A binder for the bacterial gamma-glutamylcyclotransferase AIG2-like domain-containing protein has mixed chemistry to satisfy. The site combines loops rich in tyrosines and backbone hydrogen-bonding groups with a helix that carries acidic and basic side chains close together.

Target sequence: MYIFGYGSLINNHSRQLTGQTGKAIPAVIQGLQRYWGKVDGSYKIAPLVARIGEGHCNGVLVVVDDISLQEFDRREKGYHRVRVNLDSIVCVSDECILEEGETVWVYVKDKTEVPCKHQPIVQTYVDTVLAGCLSISESFAKTFVETTHGWHHPLENDRHNPKYGNLAGVLDEHLYTIDRLIEQVRLPLK

Starting minibinder, 65 residues: QKPIKVYYEGKPVYIAKNRKELRRLVRRLFKRLRRLLKEGTNEEEIETIDEILNDISRRYGQIFN

Modelled complex:
Amino acid sequence: MYIFGYGSLINNHSRQLTGQTGKAIPAVIQGLQRYWGKVDGSYKIAPLVARIGEGHCNGVLVVVDDISLQEFDRREKGYHRVRVNLDSIVCVSDECILEEGETVWVYVKDKTEVPCKHQPIVQTYVDTVLAGCLSISESFAKTFVETTHGWHHPLENDRHNPKYGNLAGVLDEHLYTIDRLIEQVRLPLK
Amino acid sequence: QKPIKVYYEGKPVYIAKNRKELRRLVRRLFKRLRRLLKEGTNEEEIETIDEILNDISRRYGQIFN
Repeated sequence: MYIFGYGSLINNHSRQLTGQTGKAIPAVIQGLQRYWGKVDGSYKIAPLVARIGEGHCNGVLVVVDDISLQEFDRREKGYHRVRVNLDSIVCVSDECILEEGETVWVYVKDKTEVPCKHQPIVQTYVDTVLAGCLSISESFAKTFVETTHGWHHPLENDRHNPKYGNLAGVLDEHLYTIDRLIEQVRLPLK
Repeated sequence: QKPIKVYYEGKPVYIAKNRKELRRLVRRLFKRLRRLLKEGTNEEEIETIDEILNDISRRYGQIFN
């Protein structure tokens, strides 16, 4: 069975920290929306959250067993786990073949507050997720940015003193591309 | 590099010298948690580890989805 990861789980180095060393398969879920939000207001930074709704969300399918699923339920406290309809999953590559009867889970939060000055989006979390996306492709990173909602909320540039505790797999050469991608979604609307 | 305090029930119980040491502690705690879940015993230790990991996640922004 799989968990669909739409945030830091996209980054292989982040997965290694928590022992998810198995295959991760890039995929898109239709009818899932990713956005910057809050779980319960207890985090010092804004998490990524997801909800069922119009649109699509790219991420990775991570192989898990029953023990890993119990662990995920504990660490994803404040989210709830829902089963993904296999028909809503679109493979990003020809390597993505899900057998009939396979179970896919995702962690969602239907109602959330938005990021604020005290619990902002932080650049080092963005860097980590986008470094993971770039390791797949630039197109995957672009899709992540374009399909994530809430970029206009407060964002703190914490690169000089990182607030994200699992900062991993970010190279200096990633930062230019990350900055360009984020700049496009944070420009004023007219 | 600033020391990073780890809390249980609002009290500091460990001091990591830096982020690398904190990540090593987190890895050890997840490994221990998985072992306890497989054994199906020692609910008190499972709850202690769970509380410590959740506080680290909330305090230091370790988000895993």

The binder meets this site with two helices and a C-terminal loop, which ends in Gln62, Ile63, Phe64 and Asn65. Every structure and binding change described here is a computational prediction, not an observation.

The first design changes the binder's Leu37 to Gln and Gly61 to Trp, and its predicted strength of binding shrinks sharply. Leu37, in the first helix, rests on the target's Gln70 and Glu71, while Gly61, in the loop, only grazes the target around Ile45 and Tyr164. The variant cannot be placed reliably, so its contacts offer no explanation. The starting design remains the baseline.

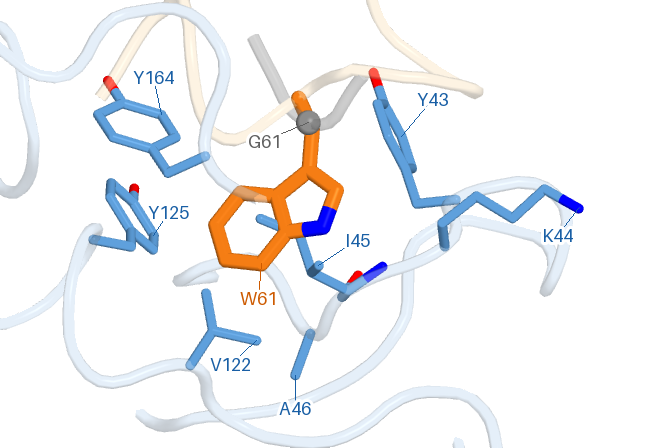
Gly61 to Trp, overlaid on the earlier pose near the target's Tyr43, Ile45, Tyr125 and Tyr164, with the old side chain gray, the new one orange and target residues blue. These views use one predicted model apiece and draw its polar contacts as dashes; some don't hold up in repeat predictions, and the text doesn't count them.

With Leu37 to Val alone, the variant is predicted to bind more weakly than the baseline. The shorter side chain may fail to reach the target's Gln70 and Glu71, and valine suits a helix less well, but the pose is again too uncertain to say. Leu37 stays.

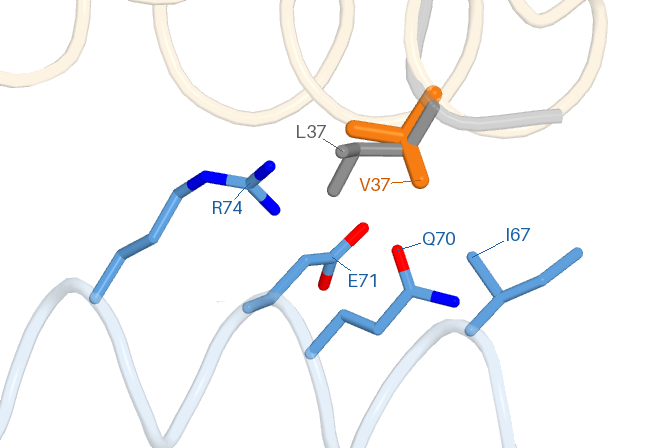
Leu37 to Val beside the target's Ile67, Gln70, Glu71 and Arg74.

It would seem that Arg19 to Phe leaves predicted affinity for the target higher. The arginine, in the first helix, lies against the target's Pro162; phenylalanine keeps that contact and adds Gly165. A flat ring plausibly suits a proline and the exposed backbone of a glycine better than a flexible, charged chain does. The binder's Ser57 also comes to touch target Tyr43. This design becomes the baseline.

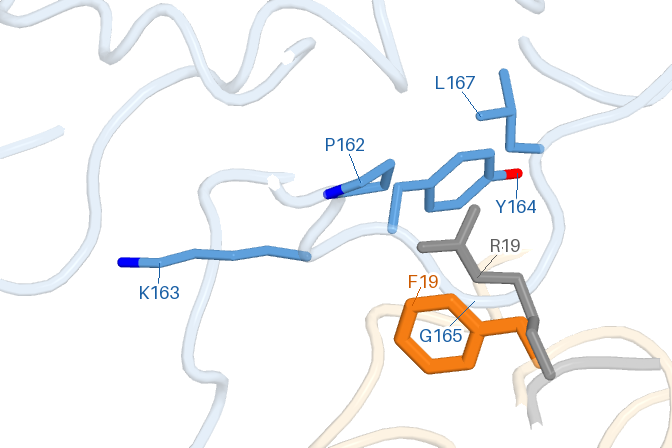
Arg19 to Phe with the target's Pro162, Lys163, Tyr164 and Gly165.

For the variant pairing Arg58 to Ile with Ile63 to Val, the computed strength of binding shrinks. In the second helix, Ile58 keeps arginine's packing against the target's Ser42 and Tyr43 and its backbone hydrogen bond with Lys44. Val63 retains the contacts with target Ser8, Tyr43 and Pro47 and adds Tyr125 and Tyr164. These contacts do not explain the loss, and neither mutation is kept.

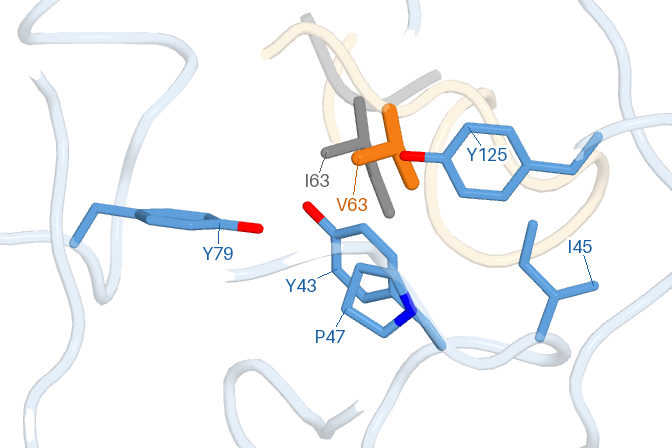
Ile63 to Val among the target's Tyr43, Ile45, Pro47 and Tyr125.

Set against the baseline, the Asn65 to Leu variant is predicted to bind tighter. The terminal asparagine hydrogen-bonds to the target's Tyr6, Tyr79 and Leu48 backbone. Leucine gives up those bonds, preserves the backbone pairing with target Tyr6 and Gly7, and nestles among Tyr6, Glu76, Tyr79 and Tyr107. This largely aromatic pocket appears to reward nonpolar filling over side-chain hydrogen bonds. Leu65 is carried forward.

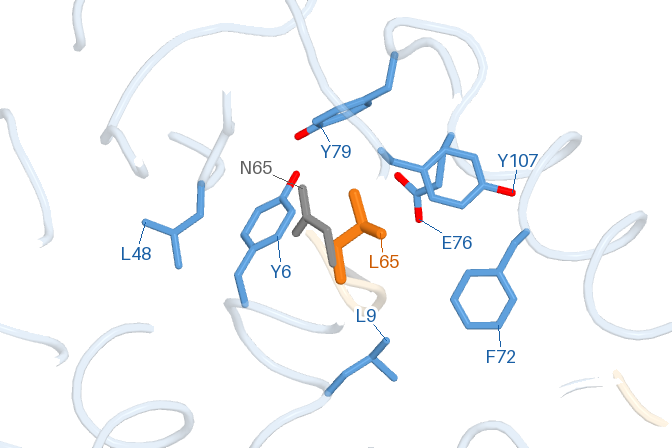
Asn65 to Leu amid the target's Tyr6, Glu76, Tyr79 and Tyr107.

Together, Phe19 to Val, Gln62 to Leu and Phe64 to Gln seem to leave modelled affinity lower. Val19 loses the ring's hold on target residues Pro162 through Gly165. Leu62 gives up hydrogen bonds to the target's Leu48, Tyr79 and Tyr125 and moves to Gly165. Gln64 still touches target Thr18 and Arg75 and adds hydrogen bonds, including to Ser8 and Ser14, which apparently do not cover the losses. The baseline stands.

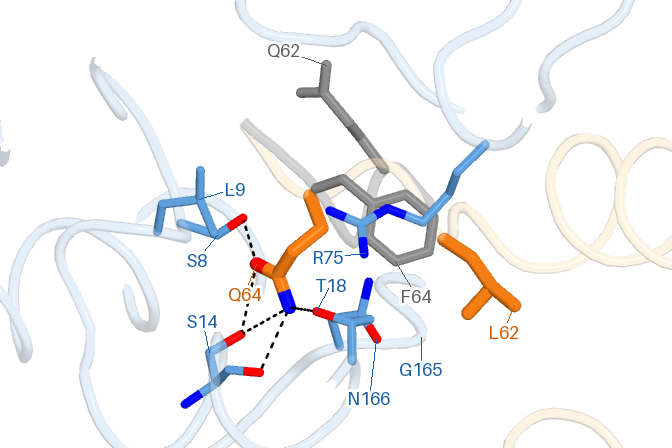
Phe64 to Gln and Gln62 to Leu near the target's Ser8, Ser14, Thr18, Arg75 and Gly165.

For the Phe19 to Ile variant, the predicted strength of binding falls. Where the ring spans the target's Pro162 through Gly165, isoleucine merely brushes Gly165, and the binder's Arg23 loses touch with target Leu17. Hydrophobicity alone seems insufficient without the ring's reach and flat face, so Phe19 is retained.

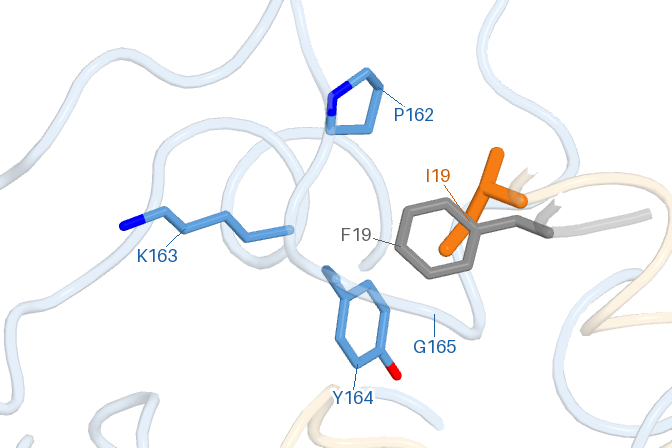
Phe19 to Ile beside the target's Pro162 through Gly165.

Phe30 to Trp gives a variant expected to bind more weakly than the baseline. This first-helix position keeps its contact with the target's Arg75 but trades Thr18 for Glu71, and the binder's Phe64 also comes off target Thr18. The larger ring may disturb the packing that the two phenylalanines share. The mutation is dropped.

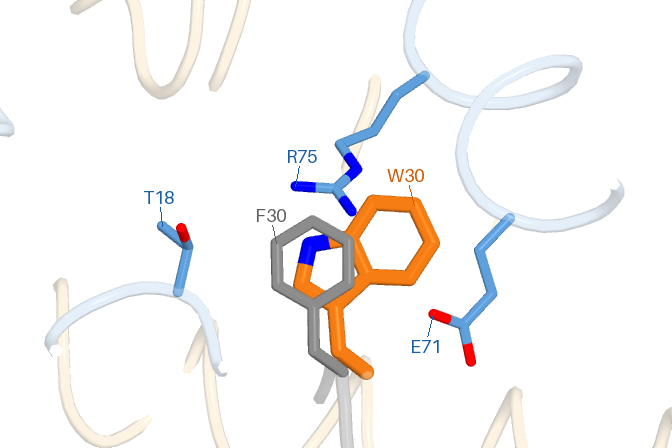
Phe30 to Trp with the target's Thr18, Glu71 and Arg75.

It would seem that combining Glu47 to His, Gly61 to Tyr and Phe64 to Leu leaves predicted affinity far lower. His47, in the second helix, loses the salt bridge to the target's Arg74. Tyr61 presses against target Leu17, Gly165 and Asn166, while Leu64 leaves Thr18 and Arg75 for the pocket that holds the binder's Leu65 in the baseline. The loop appears to slip out of register, though no single mutation can be blamed. None is kept.

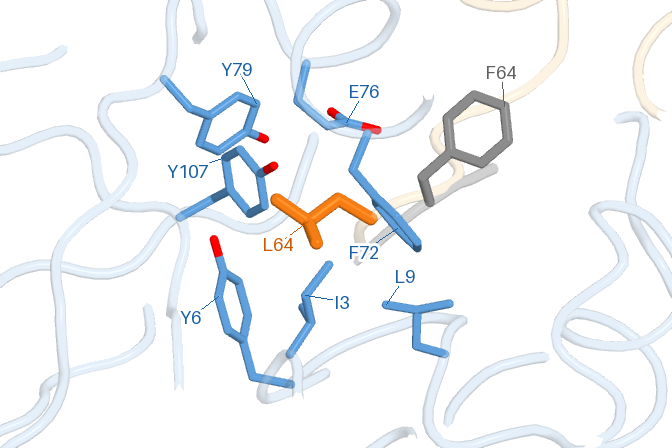
Phe64 to Leu with the target's Phe72, Glu76, Tyr79 and Tyr107.

For the Glu47 to Asp variant, the computed strength of binding persists. The shorter acid still forms the salt bridge with the target's Arg74, suggesting that either chain length can deliver the charge. The baseline keeps Glu47.

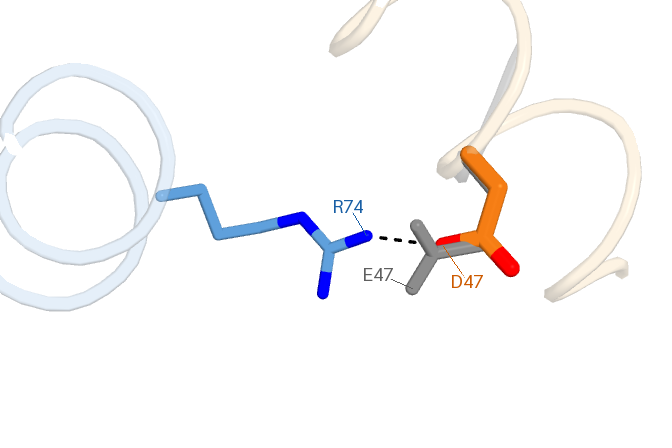
Glu47 to Asp beside the target's Arg74.

Compared with the baseline, the Phe19 to Ser variant is predicted to bind more weakly. Serine makes no lasting contact with the target, and the binder's Arg23 loses its hydrogen bond to the backbone of target Gly165. The binder's Gly61 and Gln62 gain bonds to that glycine, but these seem a poor substitute for the ring. Phe19 stays.

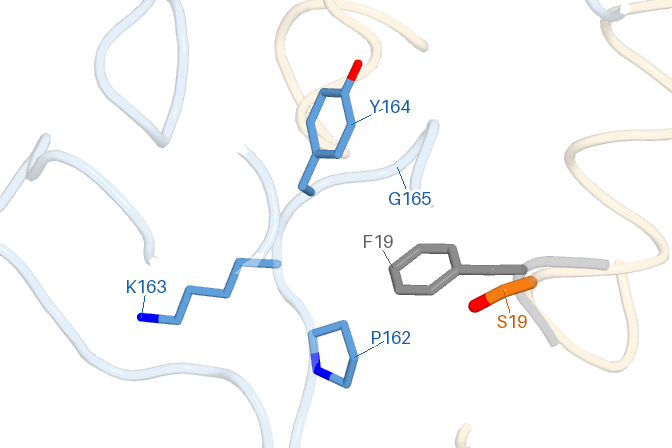
Phe19 to Ser near the target's Pro162 through Gly165.

Leu33 to Arg appears to leave modelled affinity much lower. The leucine, in the first helix, hardly reaches the target's Glu71. Arginine does lie against that glutamate, but it brings a positive charge close to target Arg74, and the binder's Asp50 switches its salt bridge from target Lys77 to Arg74. Charge repulsion is a likely cost, and Leu33 is retained.

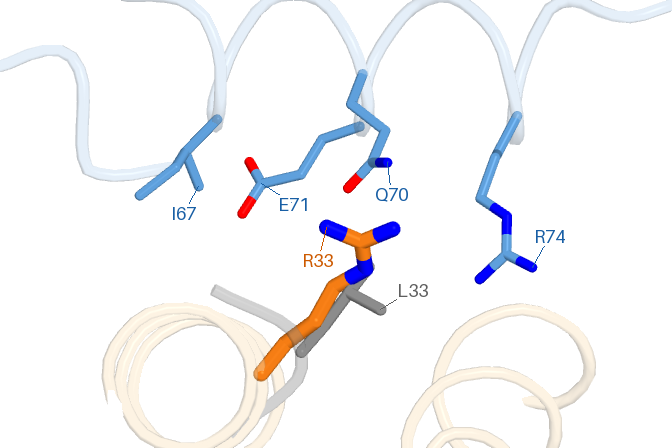
Leu33 to Arg with the target's Ile67, Gln70, Glu71 and Arg74.

For the design with Gln62 to Pro and Phe64 to Asn, the predicted strength of binding grows. Proline sheds glutamine's side-chain hydrogen bonds and sits against the target's Tyr43, Pro47 and Tyr125, keeping the backbone bond to Tyr164. Asn64 leaves target Thr18, touches Leu9 and Phe72, and hydrogen-bonds to Arg75. Proline may stiffen the loop while fitting against the tyrosine rings, but the two contributions cannot be separated. Both mutations enter the baseline.

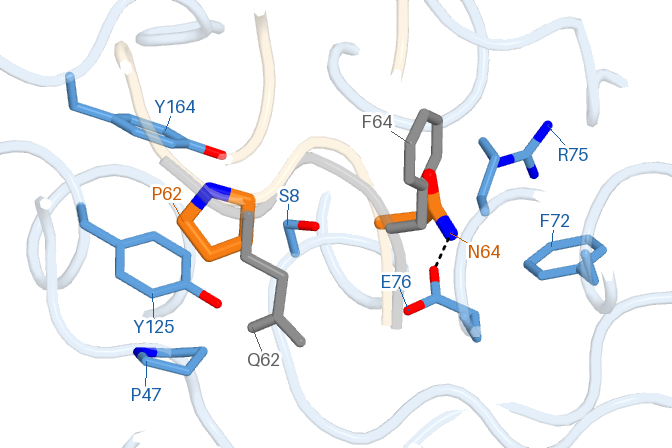
Gln62 to Pro and Phe64 to Asn among the target's Pro47, Phe72, Arg75, Tyr125 and Tyr164.

A variant with Phe30 to Met and Asn64 to Phe is predicted to bind about the same as the baseline. Met30 touches the target's Glu71 in place of Thr18 and Arg75. Phe64 covers those two residues along with target Phe72, but lacks asparagine's hydrogen bond. The mutations may offset each other or may each matter little, and the baseline is unchanged.

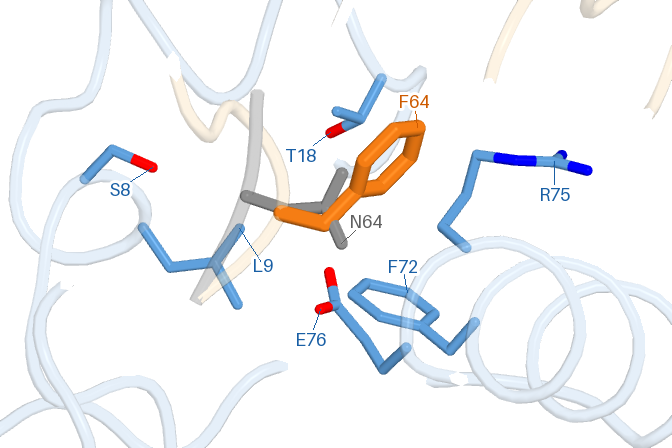
Asn64 to Phe beside the target's Thr18, Phe72 and Arg75.

It would seem that Phe30 to Trp with Asn54 to Trp leaves computed affinity lower. Trp30 adds contact with the target's Glu71, and Trp54, in the second helix, leans on target Tyr43 and Lys77 where asparagine made only glancing contact. However, the binder's Asp50 and Arg58 lose salt bridges, and Arg58 ends up near the positive charge of target Lys44. The added bulk may cost more in charge pairing than it earns in packing. Neither mutation is kept.

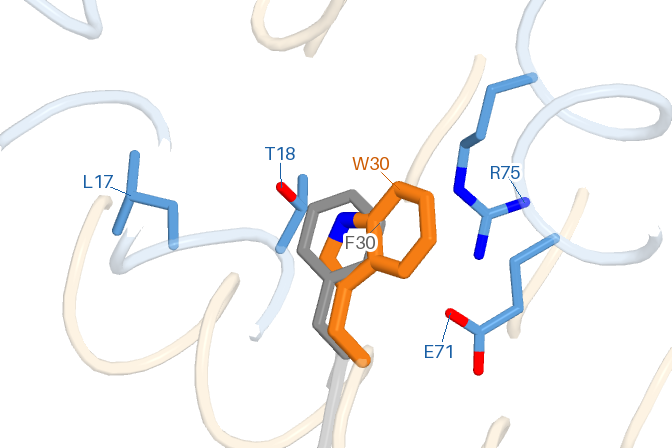
Phe30 to Trp near the target's Leu17, Thr18, Glu71 and Arg75.

For the variant combining Ile49 to Val, Ile63 to Phe and Asn64 to Phe, the modelled strength of binding grows. Position 49, in the second helix, makes no stable target contact with either side chain. Phe63 keeps the backbone hydrogen bond to the target's Ser8 and adds packing against Leu17, Tyr164, Gly165 and Asn166. Phe64 exchanges a hydrogen bond for ring contact with target Thr18, Phe72, Arg75 and Glu76. Broader nonpolar burial is a plausible cause, although no mutation is isolated. All three join the baseline.

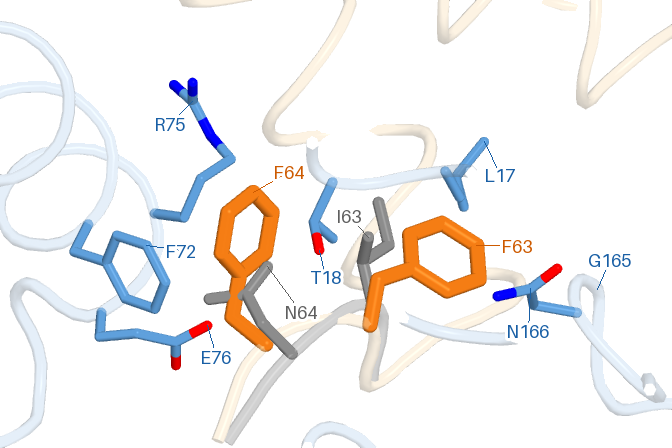
Asn64 to Phe and Ile63 to Phe with the target's Leu17, Thr18, Phe72, Arg75 and Asn166.

The Arg34 to Ile variant and the baseline are expected to bind about equally. The arginine, in the first helix, forms a salt bridge with the target's Asp65, hydrogen-bonds to Ser68 and touches Ile67. Isoleucine loses the polar links but rests on target Ile67 and Glu71, which may compensate. Arg34 stays.

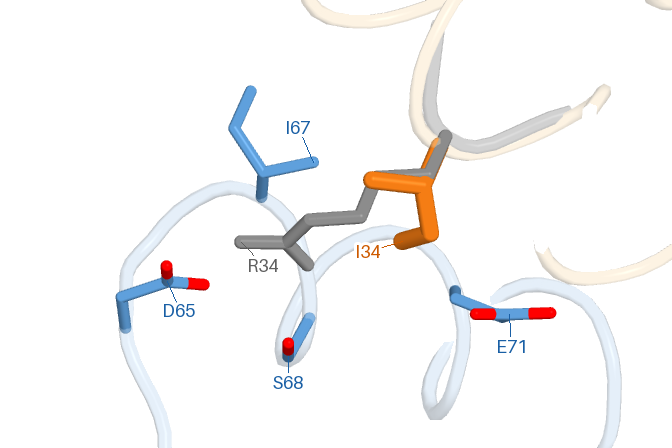
Arg34 to Ile beside the target's Asp65, Ile67, Ser68 and Glu71.

The best design overall carries Arg19 to Phe, Ile49 to Val, Gln62 to Pro, Ile63 to Phe and Asn65 to Leu, with position 64 back at its original phenylalanine. It is predicted to bind far better than the start, and its interface is modelled with confidence.

Final sequence: QKPIKVYYEGKPVYIAKNFKELRRLVRRLFKRLRRLLKEGTNEEEIETVDEILNDISRRYGPFFL

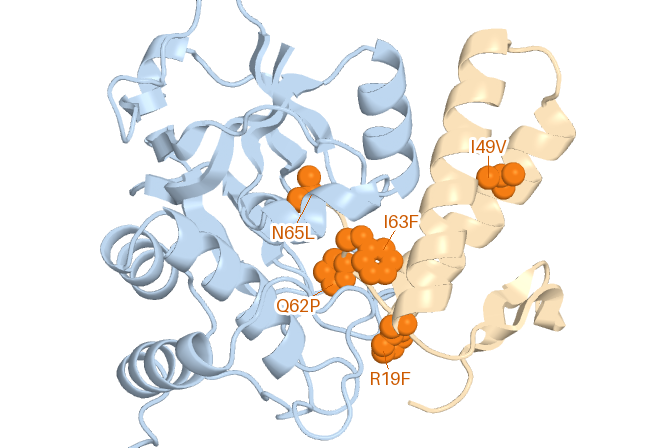
The final complex, with the target pale blue, the binder pale orange and side chains that differ from the start as orange spheres.

For this target, the predictions favor a nonpolar C-terminal loop whose backbone hydrogen-bonds to the target's Tyr6, Gly7, Ser8 and Tyr164. The clearest side-chain preferences are leucine at binder position 65, in the tyrosine-lined pocket, and an aromatic ring at position 19, lying along the target loop around Gly165. Proline at 62 and phenylalanines at 63 and 64 complete the packing, though they are supported only in combinations, and asparagine also serves at 64. On the binder's helices, acids at 47 and 50 pair with the target's Arg74 and Arg75 patch; position 47 accepts Glu or Asp, and position 34 accepts Arg or Ile.

The predictions disfavor small or beta-branched residues at binder position 19, valine at 37, tryptophan at 30 and, strongly, arginine at 33 beside the target's Arg74. Large aromatics in place of the binder's Gly61 also call for caution, since both designs containing one lose much predicted affinity, although each carries other mutations too.